The starting design is a 72-residue helical minibinder that lays its first and third helices against a helical face of its target, a GreA/GreB family elongation factor from Methylobacteriaceae. Every structure and binding effect here is a computed prediction, and nothing has been measured.

The target sequence: MDGVPSLPPITISNYDFDRLVVYGLTAYMHGDRNVVFLFSELERATVCPAMELPDQVVSANCRVIYRIDDEPCLRAHMLVHPCDLISPDDEISAGSPLGIALLGLKVGDRMPFCDTQTGGRHVVAVEGVGLRFVEDAPKTTRAFLKH

The starting binder: MSRRRRRRDFSDRTELKYVLMRIFFIMMEFPDDPEILERIEELLNERYDKVTDPDLRDAIQILLEFIDRLRQ

The predicted pose of the binder on its target:
Amino acid sequence: MDGVPSLPPITISNYDFDRLVVYGLTAYMHGDRNVVFLFSELERATVCPAMELPDQVVSANCRVIYRIDDEPCLRAHMLVHPCDLISPDDEISAGSPLGIALLGLKVGDRMPFCDTQTGGRHVVAVEGVGLRFVEDAPKTTRAFLKH
Amino acid sequence: MSRRRRRRDFSDRTELKYVLMRIFFIMMEFPDDPEILERIEELLNERYDKVTDPDLRDAIQILLEFIDRLRQ
Repeated sequence: MDGVPSLPPITISNYDFDRLVVYGLTAYMHGDRNVVFLFSELERATVCPAMELPDQVVSANCRVIYRIDDEPCLRAHMLVHPCDLISPDDEISAGSPLGIALLGLKVGDRMPFCDTQTGGRHVVAVEGVGLRFVEDAPKTTRAFLKH
Repeated sequence: MSRRRRRRDFSDRTELKYVLMRIFFIMMEFPDDPEILERIEELLNERYDKVTDPDLRDAIQILLEFIDRLRQ
């Protein structure tokens, strides 16, 4: 029997987890097919306090540098919660197939996903994670600072 | 040091939301089983009476509406 490679482990902040569970229940009632993938990821995740999330782990409110299908070009977008999406050209919803696949990965991880609109199978590879904004942090913008 | 109960803000809320997500998967696995749906409904109503967090109350109500749809 061929061994199926296990998916990379993921770590999700408790803030992201809590918001995405409520979002997912609501989205499922409105016919969103992505919720099964979202909840499968949330169920397998290690959940930690937001202040303890490692810097190299993708979360909402961080910029992600990534590749699709080992293509030579890099892509860079801000991962946002679905309710916070403003600019689709610059942001990826954490409720979209790509956003769900990225969430909780660390730099160097590869994650398969399926584009539910086209049925296409893809692999995303995380190349970098920018600083993140923590919602309960002081009202300074710290999402893009590095020390 | 003292064994205080964990603060009930984030950790308890996360655990309950995880349980609600598991209930969702059970309902999808057994959507036509009236005994399972009745037991889930009873558990959700009991929990609703104890929960004050509006987001958790909303999540429970969504699941209760889901049970009603499965029974249609």

On the binder's first helix, Met21 sits among the target's Phe17, Val21, Phe39, Leu42 and Glu43, while Phe24 lies against the target's Leu25, Tyr28 and Phe39. Binder Thr14 hydrogen-bonds to target Asp18, and binder Arg22 forms a salt bridge with target Glu43. The third helix covers the target's surface from Leu25 to Met29. Each round makes substitutions in the current lead, the best design so far, and is judged against it.

Would you expect T14F/Y18K to destabilise the complex? Yes, it is predicted to be less stable. In the starting binder, both Thr14 and Tyr18 rest on the target's Phe17, with Thr14 also bonding to Asp18 and Tyr18 reaching Glu43. The variant has no reliable pose from which to read new contacts. Phenylalanine is much larger than threonine and cannot make its hydrogen bond, which may be the trouble, but the two substitutions cannot be separated here. The starting design remains the lead.

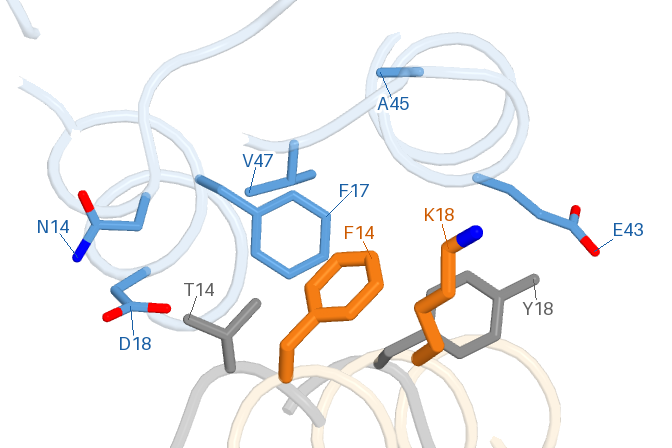
T14F/Y18K near target Phe17, Asp18 and Glu43, with old side chains in gray, new ones in orange and target residues in blue. Dashes in these pictures mark polar contacts in a single prediction; the text goes by what most predictions agree on, which may be fewer bonds.

Is it fair to say that F25M/M28I outperforms the starting design? Yes, its predicted binding is far better. Both first-helix positions keep their partners: binder Met25 leans on target Phe39 as the phenylalanine did, and binder Ile28 takes over against target Tyr28. The contacts therefore do not explain the gain. A flexible methionine and a compact isoleucine may simply fit these aromatic rings better, though neither can take the credit alone. This pair becomes the current lead.

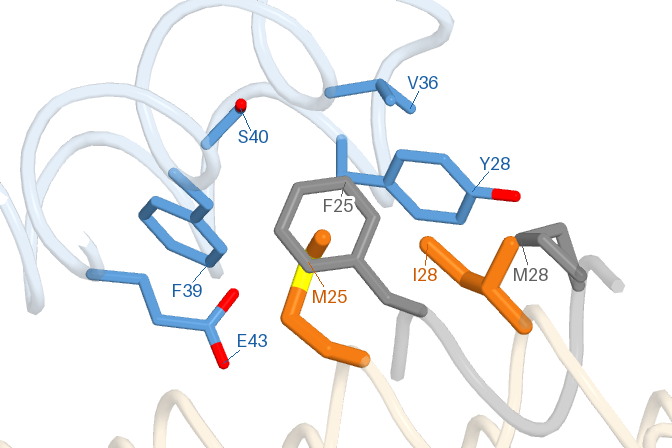
F25M/M28I beside the target's Tyr28, Val36 and Phe39.

If you tried M25W/F66S, what would you anticipate for binding? The prediction is a decline, so the lead stands. Binder Trp25 keeps the contact with target Phe39, reaches Val36 and hydrogen-bonds to Glu43. On the third helix, however, binder Phe66 had covered target Tyr28 and Met29, and serine only grazes Met29. The pose also shifts. The lost hydrophobic cover, the bulk of tryptophan or both could outweigh the new contacts.

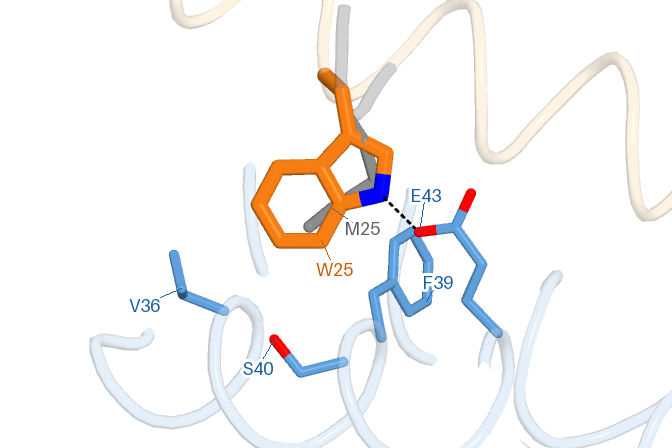
M25W with the target's Val36, Phe39 and Glu43.

Could D55F/F66V cost the binder some of its grip? Yes, the modelled grip loosens sharply, and the pair is dropped. Binder Asp55, on the third helix, only brushes target Val22, and phenylalanine adds little beyond a faint touch on Thr141. Binder Val66 still meets target Tyr28 and Met29, but with a much shorter side chain. The binder settles differently, and even a new salt bridge from its Lys17 to target Asp18 does not rescue it. Shrinking position 66 has again coincided with a shifted pose, which hints that size matters there.

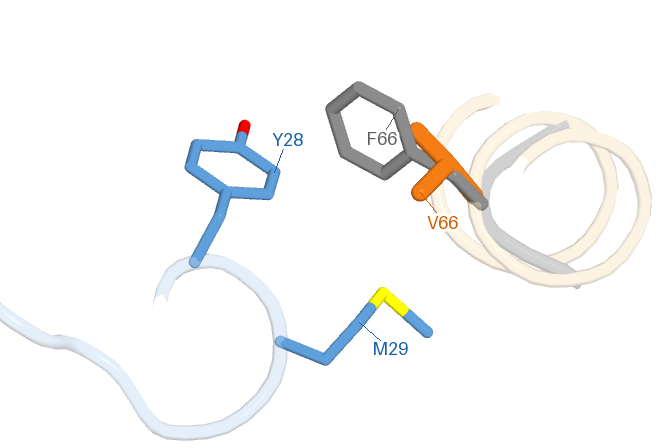
F66V by the target's Tyr28 and Met29, with the old binder laid onto the new pose.

Could E65D weaken the interaction? Probably not, as predicted binding stays similar. Binder Glu65 on the third helix rests against target Met29, and the shorter aspartate no longer reaches it steadily. Elsewhere, binder Phe10 picks up target Cys48. An acidic side chain is a modest partner for methionine, so the lost contact may have been worth little. The lead is unchanged.

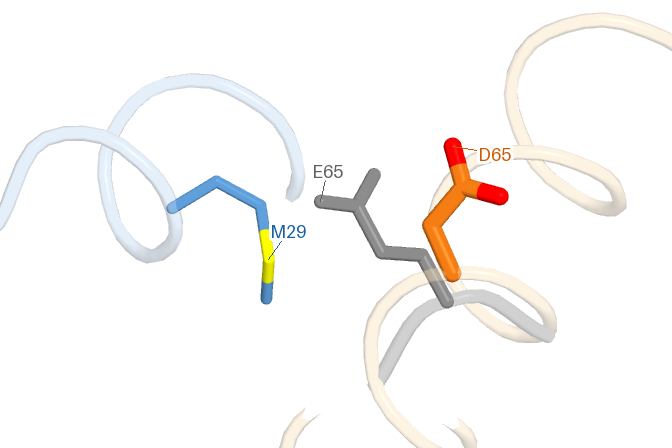
E65D next to the target's Met29.

How does F24L/L63K change binding to the target? It is predicted to erode it severely, and the lead stays put. Binder Phe24 had spanned the target's Leu25, Tyr28 and Phe39, while binder Leu63 on the third helix lightly touched Leu25. No dependable pose emerges for the variant. Leucine may underfill the space left by the ring, and lysine brings a charge to a hydrophobic spot that may also help hold the binder's helices together. Either could be responsible.

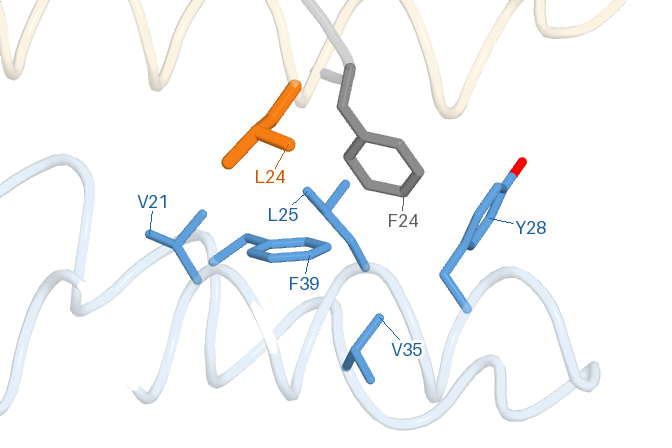
F24L among the target's Leu25, Tyr28, Val35 and Phe39.

Would you expect K17L to destabilise the complex? No, the model finds it greatly stabilised. In the current lead, binder Lys17 on the first helix lies along target Asp18 and Val22 without forming a salt bridge. Leucine keeps both contacts and adds target Val21. Despite the nearby acid, this spot seems to be mainly a hydrophobic ledge formed by the valines, which leucine can cover without burying a charge. The substitution was made alone, so the gain is its own, and it joins the lead.

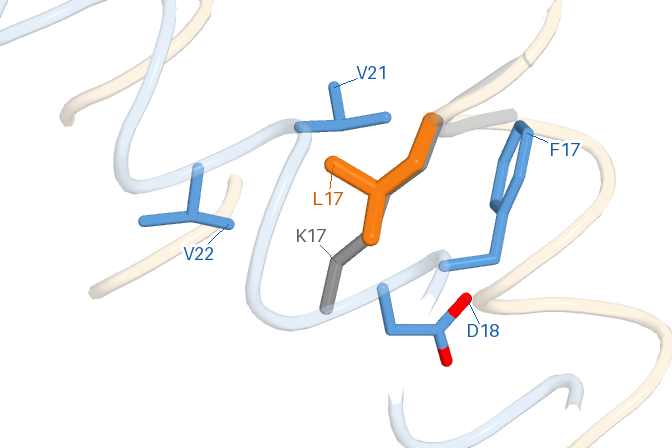
K17L against the target's Asp18, Val21 and Val22.

Is it fair to say that L17M/R69K outperforms the current lead? No, the two are predicted to be on par, and the lead is kept. Binder Met17 holds leucine's contacts and extends to target Phe17, consistent with a preference for nonpolar side chains here. Near the end of the third helix, binder Lys69 still lies on target Met29 but lacks arginine's hydrogen bond to its backbone. Elsewhere, binder Ile62 lets go of target Thr26 and Met29, while binder Met25 gains target Glu43 and binder Leu63 settles onto target Leu25. These changes may cancel out.

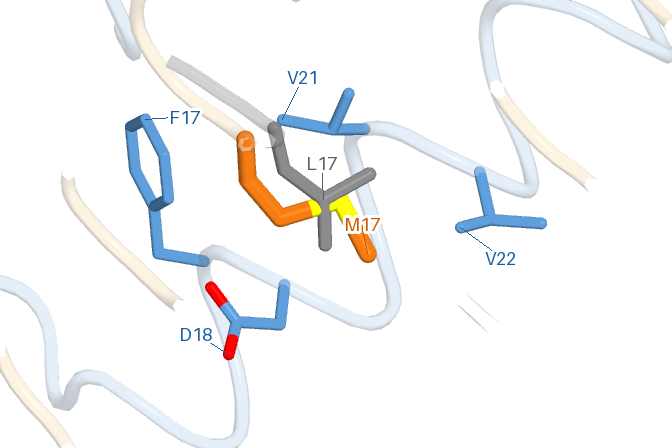
L17M with the target's Phe17, Asp18, Val21 and Val22.

If you tried L63Y/R69L, what would you anticipate? A steep decline in predicted binding, so neither is kept. Binder Tyr63 presses on target Leu25 more fully than leucine did. Binder Leu69 gives up the backbone hydrogen bond and hardly reaches target Met29, which also loses its contact with binder Glu65. Since that bond disappeared in the previous round without a net cost, suspicion falls on tyrosine crowding position 63, although the thinner cover on Met29 could contribute.

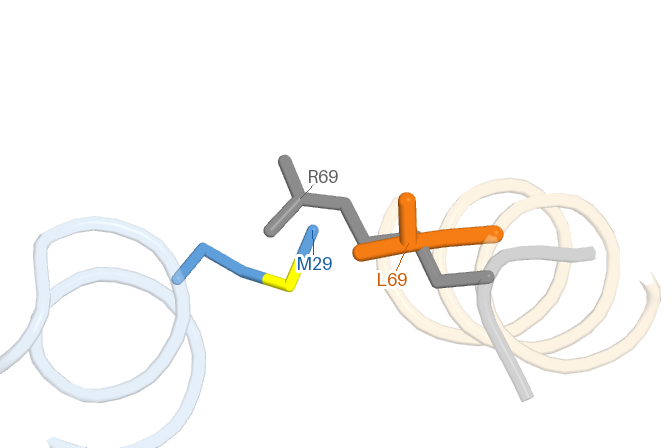
R69L beside the target's Met29.

Could R8G/A59S cost the binder some of its grip? No, the computed grip tightens, and both substitutions enter the lead. Binder position 8, in the loop before the first helix, makes no lasting target contact as arginine or glycine. On the third helix, binder Ala59 skims target Leu25, and serine skims both Leu25 and Val22. Binder Phe10 also gains a contact with target Asn14. Glycine might let the start of the helix settle differently, but such small contact changes leave the cause unclear.

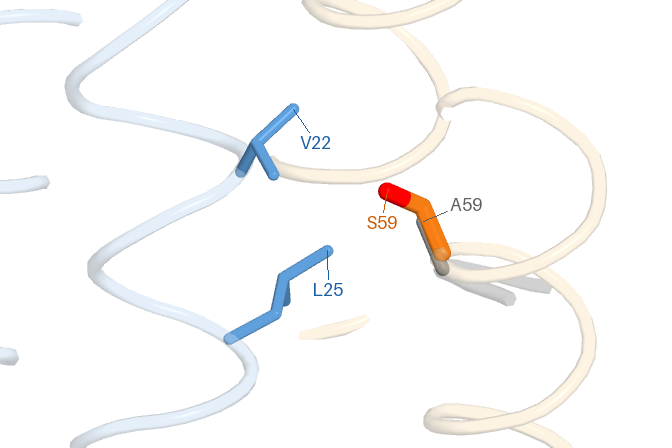
A59S near the target's Val22 and Leu25.

Could Y18L weaken the interaction? That looks unlikely, with predicted binding about level. Binder Leu18 rests on target Phe17 just as the tyrosine did, while binder Phe10 moves from target Asn14 to Val47 and Cys48. Neither the aromatic ring nor its hydroxyl appears necessary at this first-helix position. The lead keeps Tyr18.

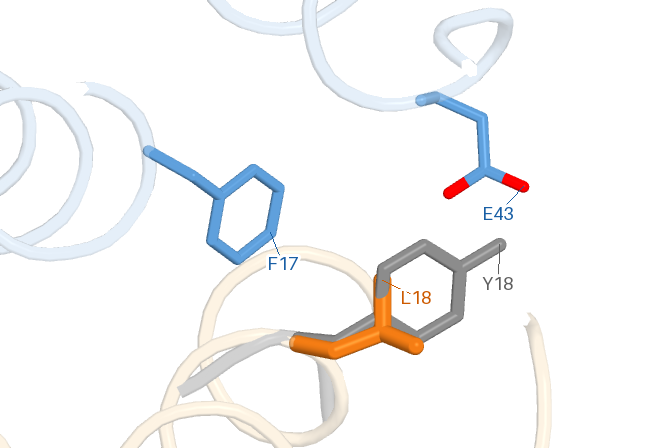
Y18L by the target's Phe17 and Glu43.

How does E38D change binding? In the model it leaves binding as it is, and the lead with it. Binder position 38 is on the second helix, where neither glutamate nor aspartate makes a steady target contact. Shortening a side chain away from the interface while keeping its charge would be expected to matter little.

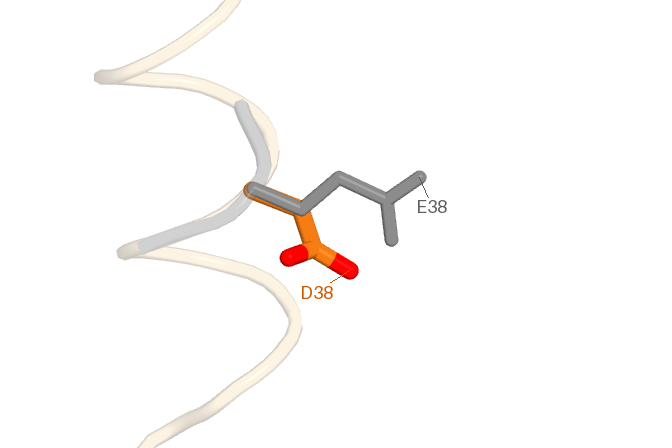
E38D, with no target residue close enough to be drawn.

Would you expect R6E/I28L to destabilise the complex? No, its stability likely stays the same. Binder position 6, in the opening loop, stays clear of the target with either charge. Binder Leu28 meets target Tyr28 as isoleucine did, and binder Phe10 again trades target Asn14 for Val47 and Cys48. The target's tyrosine seems to accept either branched aliphatic partner. The current lead carries on.

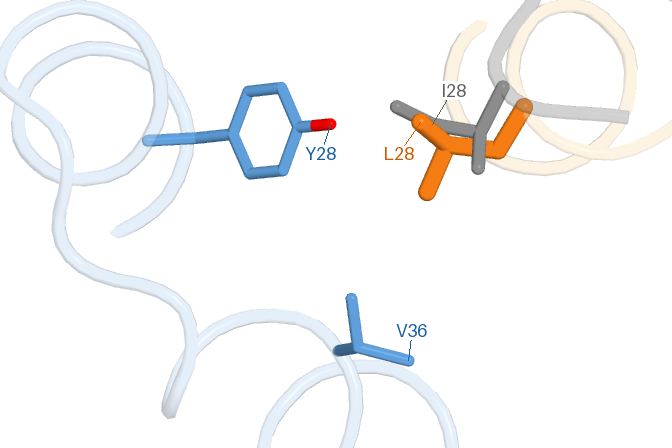
I28L beside the target's Tyr28 and Val36.

Is it fair to say that Y18G outperforms the current lead? No, predicted performance is comparable, so the lead holds. Without a side chain, binder position 18 scarcely meets target Phe17. Binder Arg22 also stops packing against target Glu43, while binder Phe10 reaches target Cys48. Tyr18 apparently contributes little, perhaps because binder Thr14 and Met21 already cover the same target ring. That makes T14F the likelier cause of the first round's decline, though lysine at 18 was never tested alone.

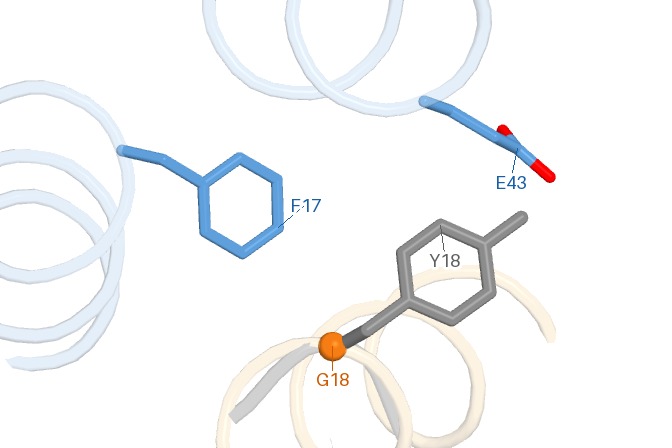
Y18G near the target's Phe17 and Glu43.

If you tried Y18G/I62V, what would you anticipate? Essentially no change in predicted binding, and no new lead. Binder Gly18 again only grazes target Phe17, and binder Arg22 again loses its packing on target Glu43. On the third helix, binder Ile62 had touched target Leu25, Thr26 and Met29, whereas valine keeps only Leu25. Because Y18G was neutral alone, the smaller residue at 62 seems tolerated too, and its outer contacts look dispensable.

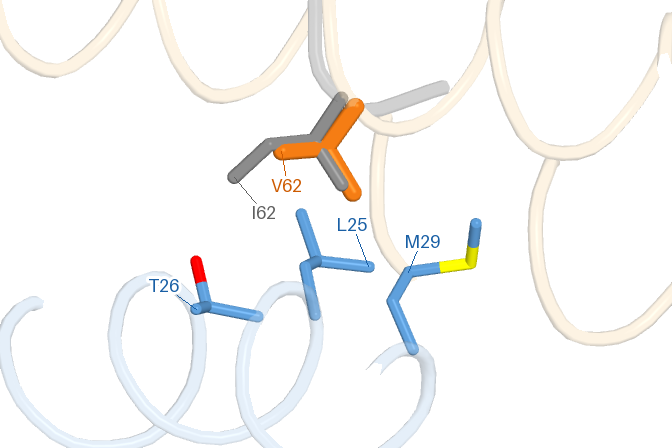
I62V with the target's Leu25, Thr26 and Met29.

Could I26R/E38D cost the binder some of its grip? Yes, the grip is predicted to loosen, and the pair is set aside. Neither binder position touches the target steadily before or after, so the interface offers no explanation. E38D was neutral alone, which points to I26R on the first helix. Replacing isoleucine with a long, charged side chain may disturb the binder's own packing just behind its binding face.

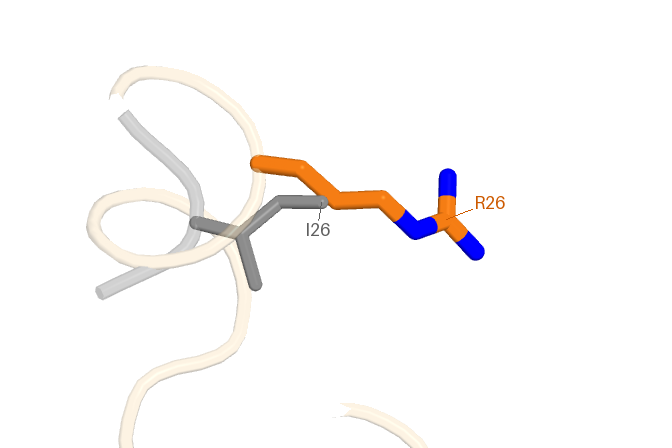
I26R, with no target residue near enough to be drawn.

Could R6F/F66L weaken the interaction? Probably not, since the prediction is much the same and the lead stays. Binder Leu66 preserves the contacts with target Tyr28 and Met29. Binder Phe6 lands on target Val47, which arginine did not, and the loop follows: binder Arg5 and Arg7 form backbone hydrogen bonds with that strand residue, and Arg7 also meets target Thr46. Leucine may be large enough for position 66, or the new loop contacts may be masking a loss there.

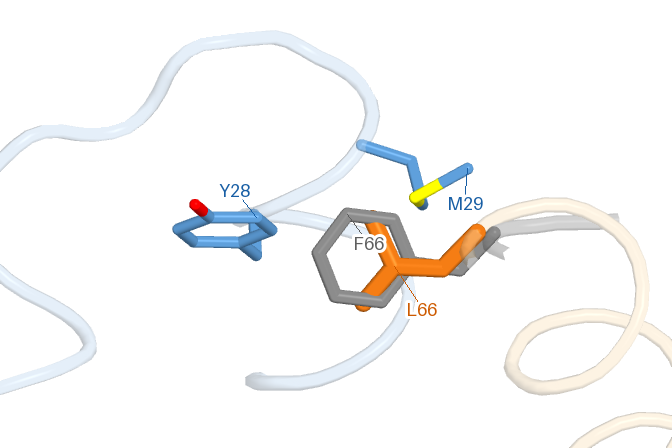
F66L against the target's Tyr28 and Met29.

How does D55E/R69I change binding? It leaves predicted binding about where it was, so it is not adopted. Binder Glu55 reaches target Val22, which aspartate did not hold steadily, and binder Leu63 rests more firmly on target Leu25. Binder Ile69 loses the backbone hydrogen bond to target Met29 and keeps only a light touch. Unless those gains are compensating, Arg69 looks replaceable, adding to the suspicion that L63Y drove the earlier steep decline.

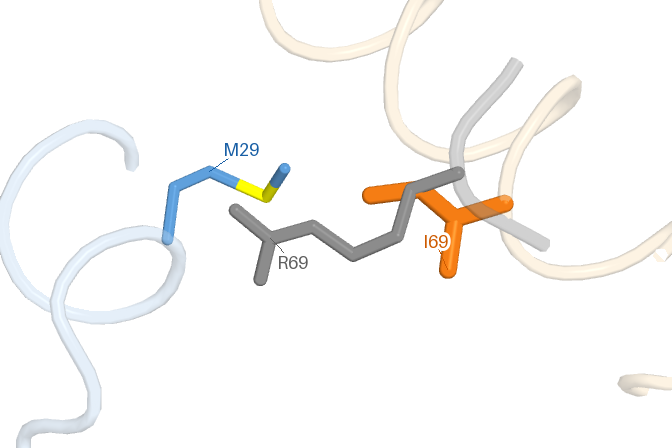
R69I next to the target's Met29.

The best design overall carries R8G/K17L/F25M/M28I/A59S. It is predicted to bind far better than the starting design, and its interface is modelled with confidence.

Its sequence: MSRRRRRGDFSDRTELLYVLMRIFMIMIEFPDDPEILERIEELLNERYDKVTDPDLRDSIQILLEFIDRLRQ

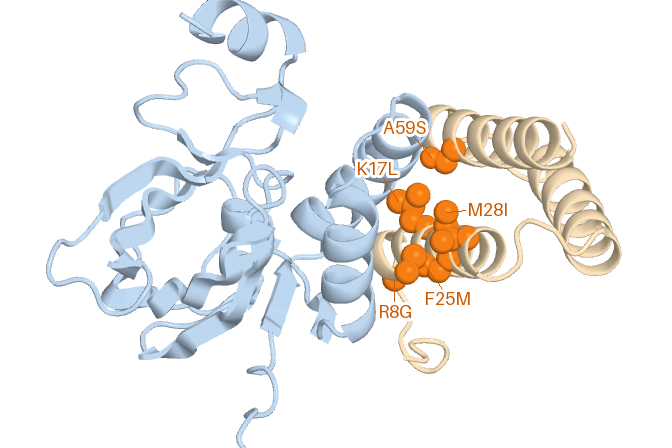
The final complex, with the target in pale blue, the binder in pale orange and the side chains that differ from the start as orange spheres.

For this target, the predictions favor well-fitted hydrophobic side chains across the helical face formed by its Phe17, Val21, Val22, Leu25, Tyr28, Met29 and Phe39. The clearest preference is at binder position 17, where leucine, or apparently methionine, suits the target's valines better than lysine. Binder Met21 and Phe24 occupy the centre, although Met21 was never varied and Phe24 changed only in a pair. Beside them, the favored combination is methionine at 25 against target Phe39 and isoleucine or leucine at 28 against target Tyr28. Binder position 66 seems to need a sizeable hydrophobic residue over target Tyr28 and Met29, and Gly8 with Ser59 helps for reasons that remain uncertain.

At the polar rim, the best design pairs binder Arg13 and Thr14 with target Asp18, and binder Arg22 with target Glu43. Binder positions 18, 62, 65 and 69 appear more forgiving. The predictions argue against a charge at binder position 26 and, on the weaker evidence of paired substitutions, against a bulky ring at 14, a smaller side chain at 24, lysine or tyrosine at 63, and serine or valine at 66.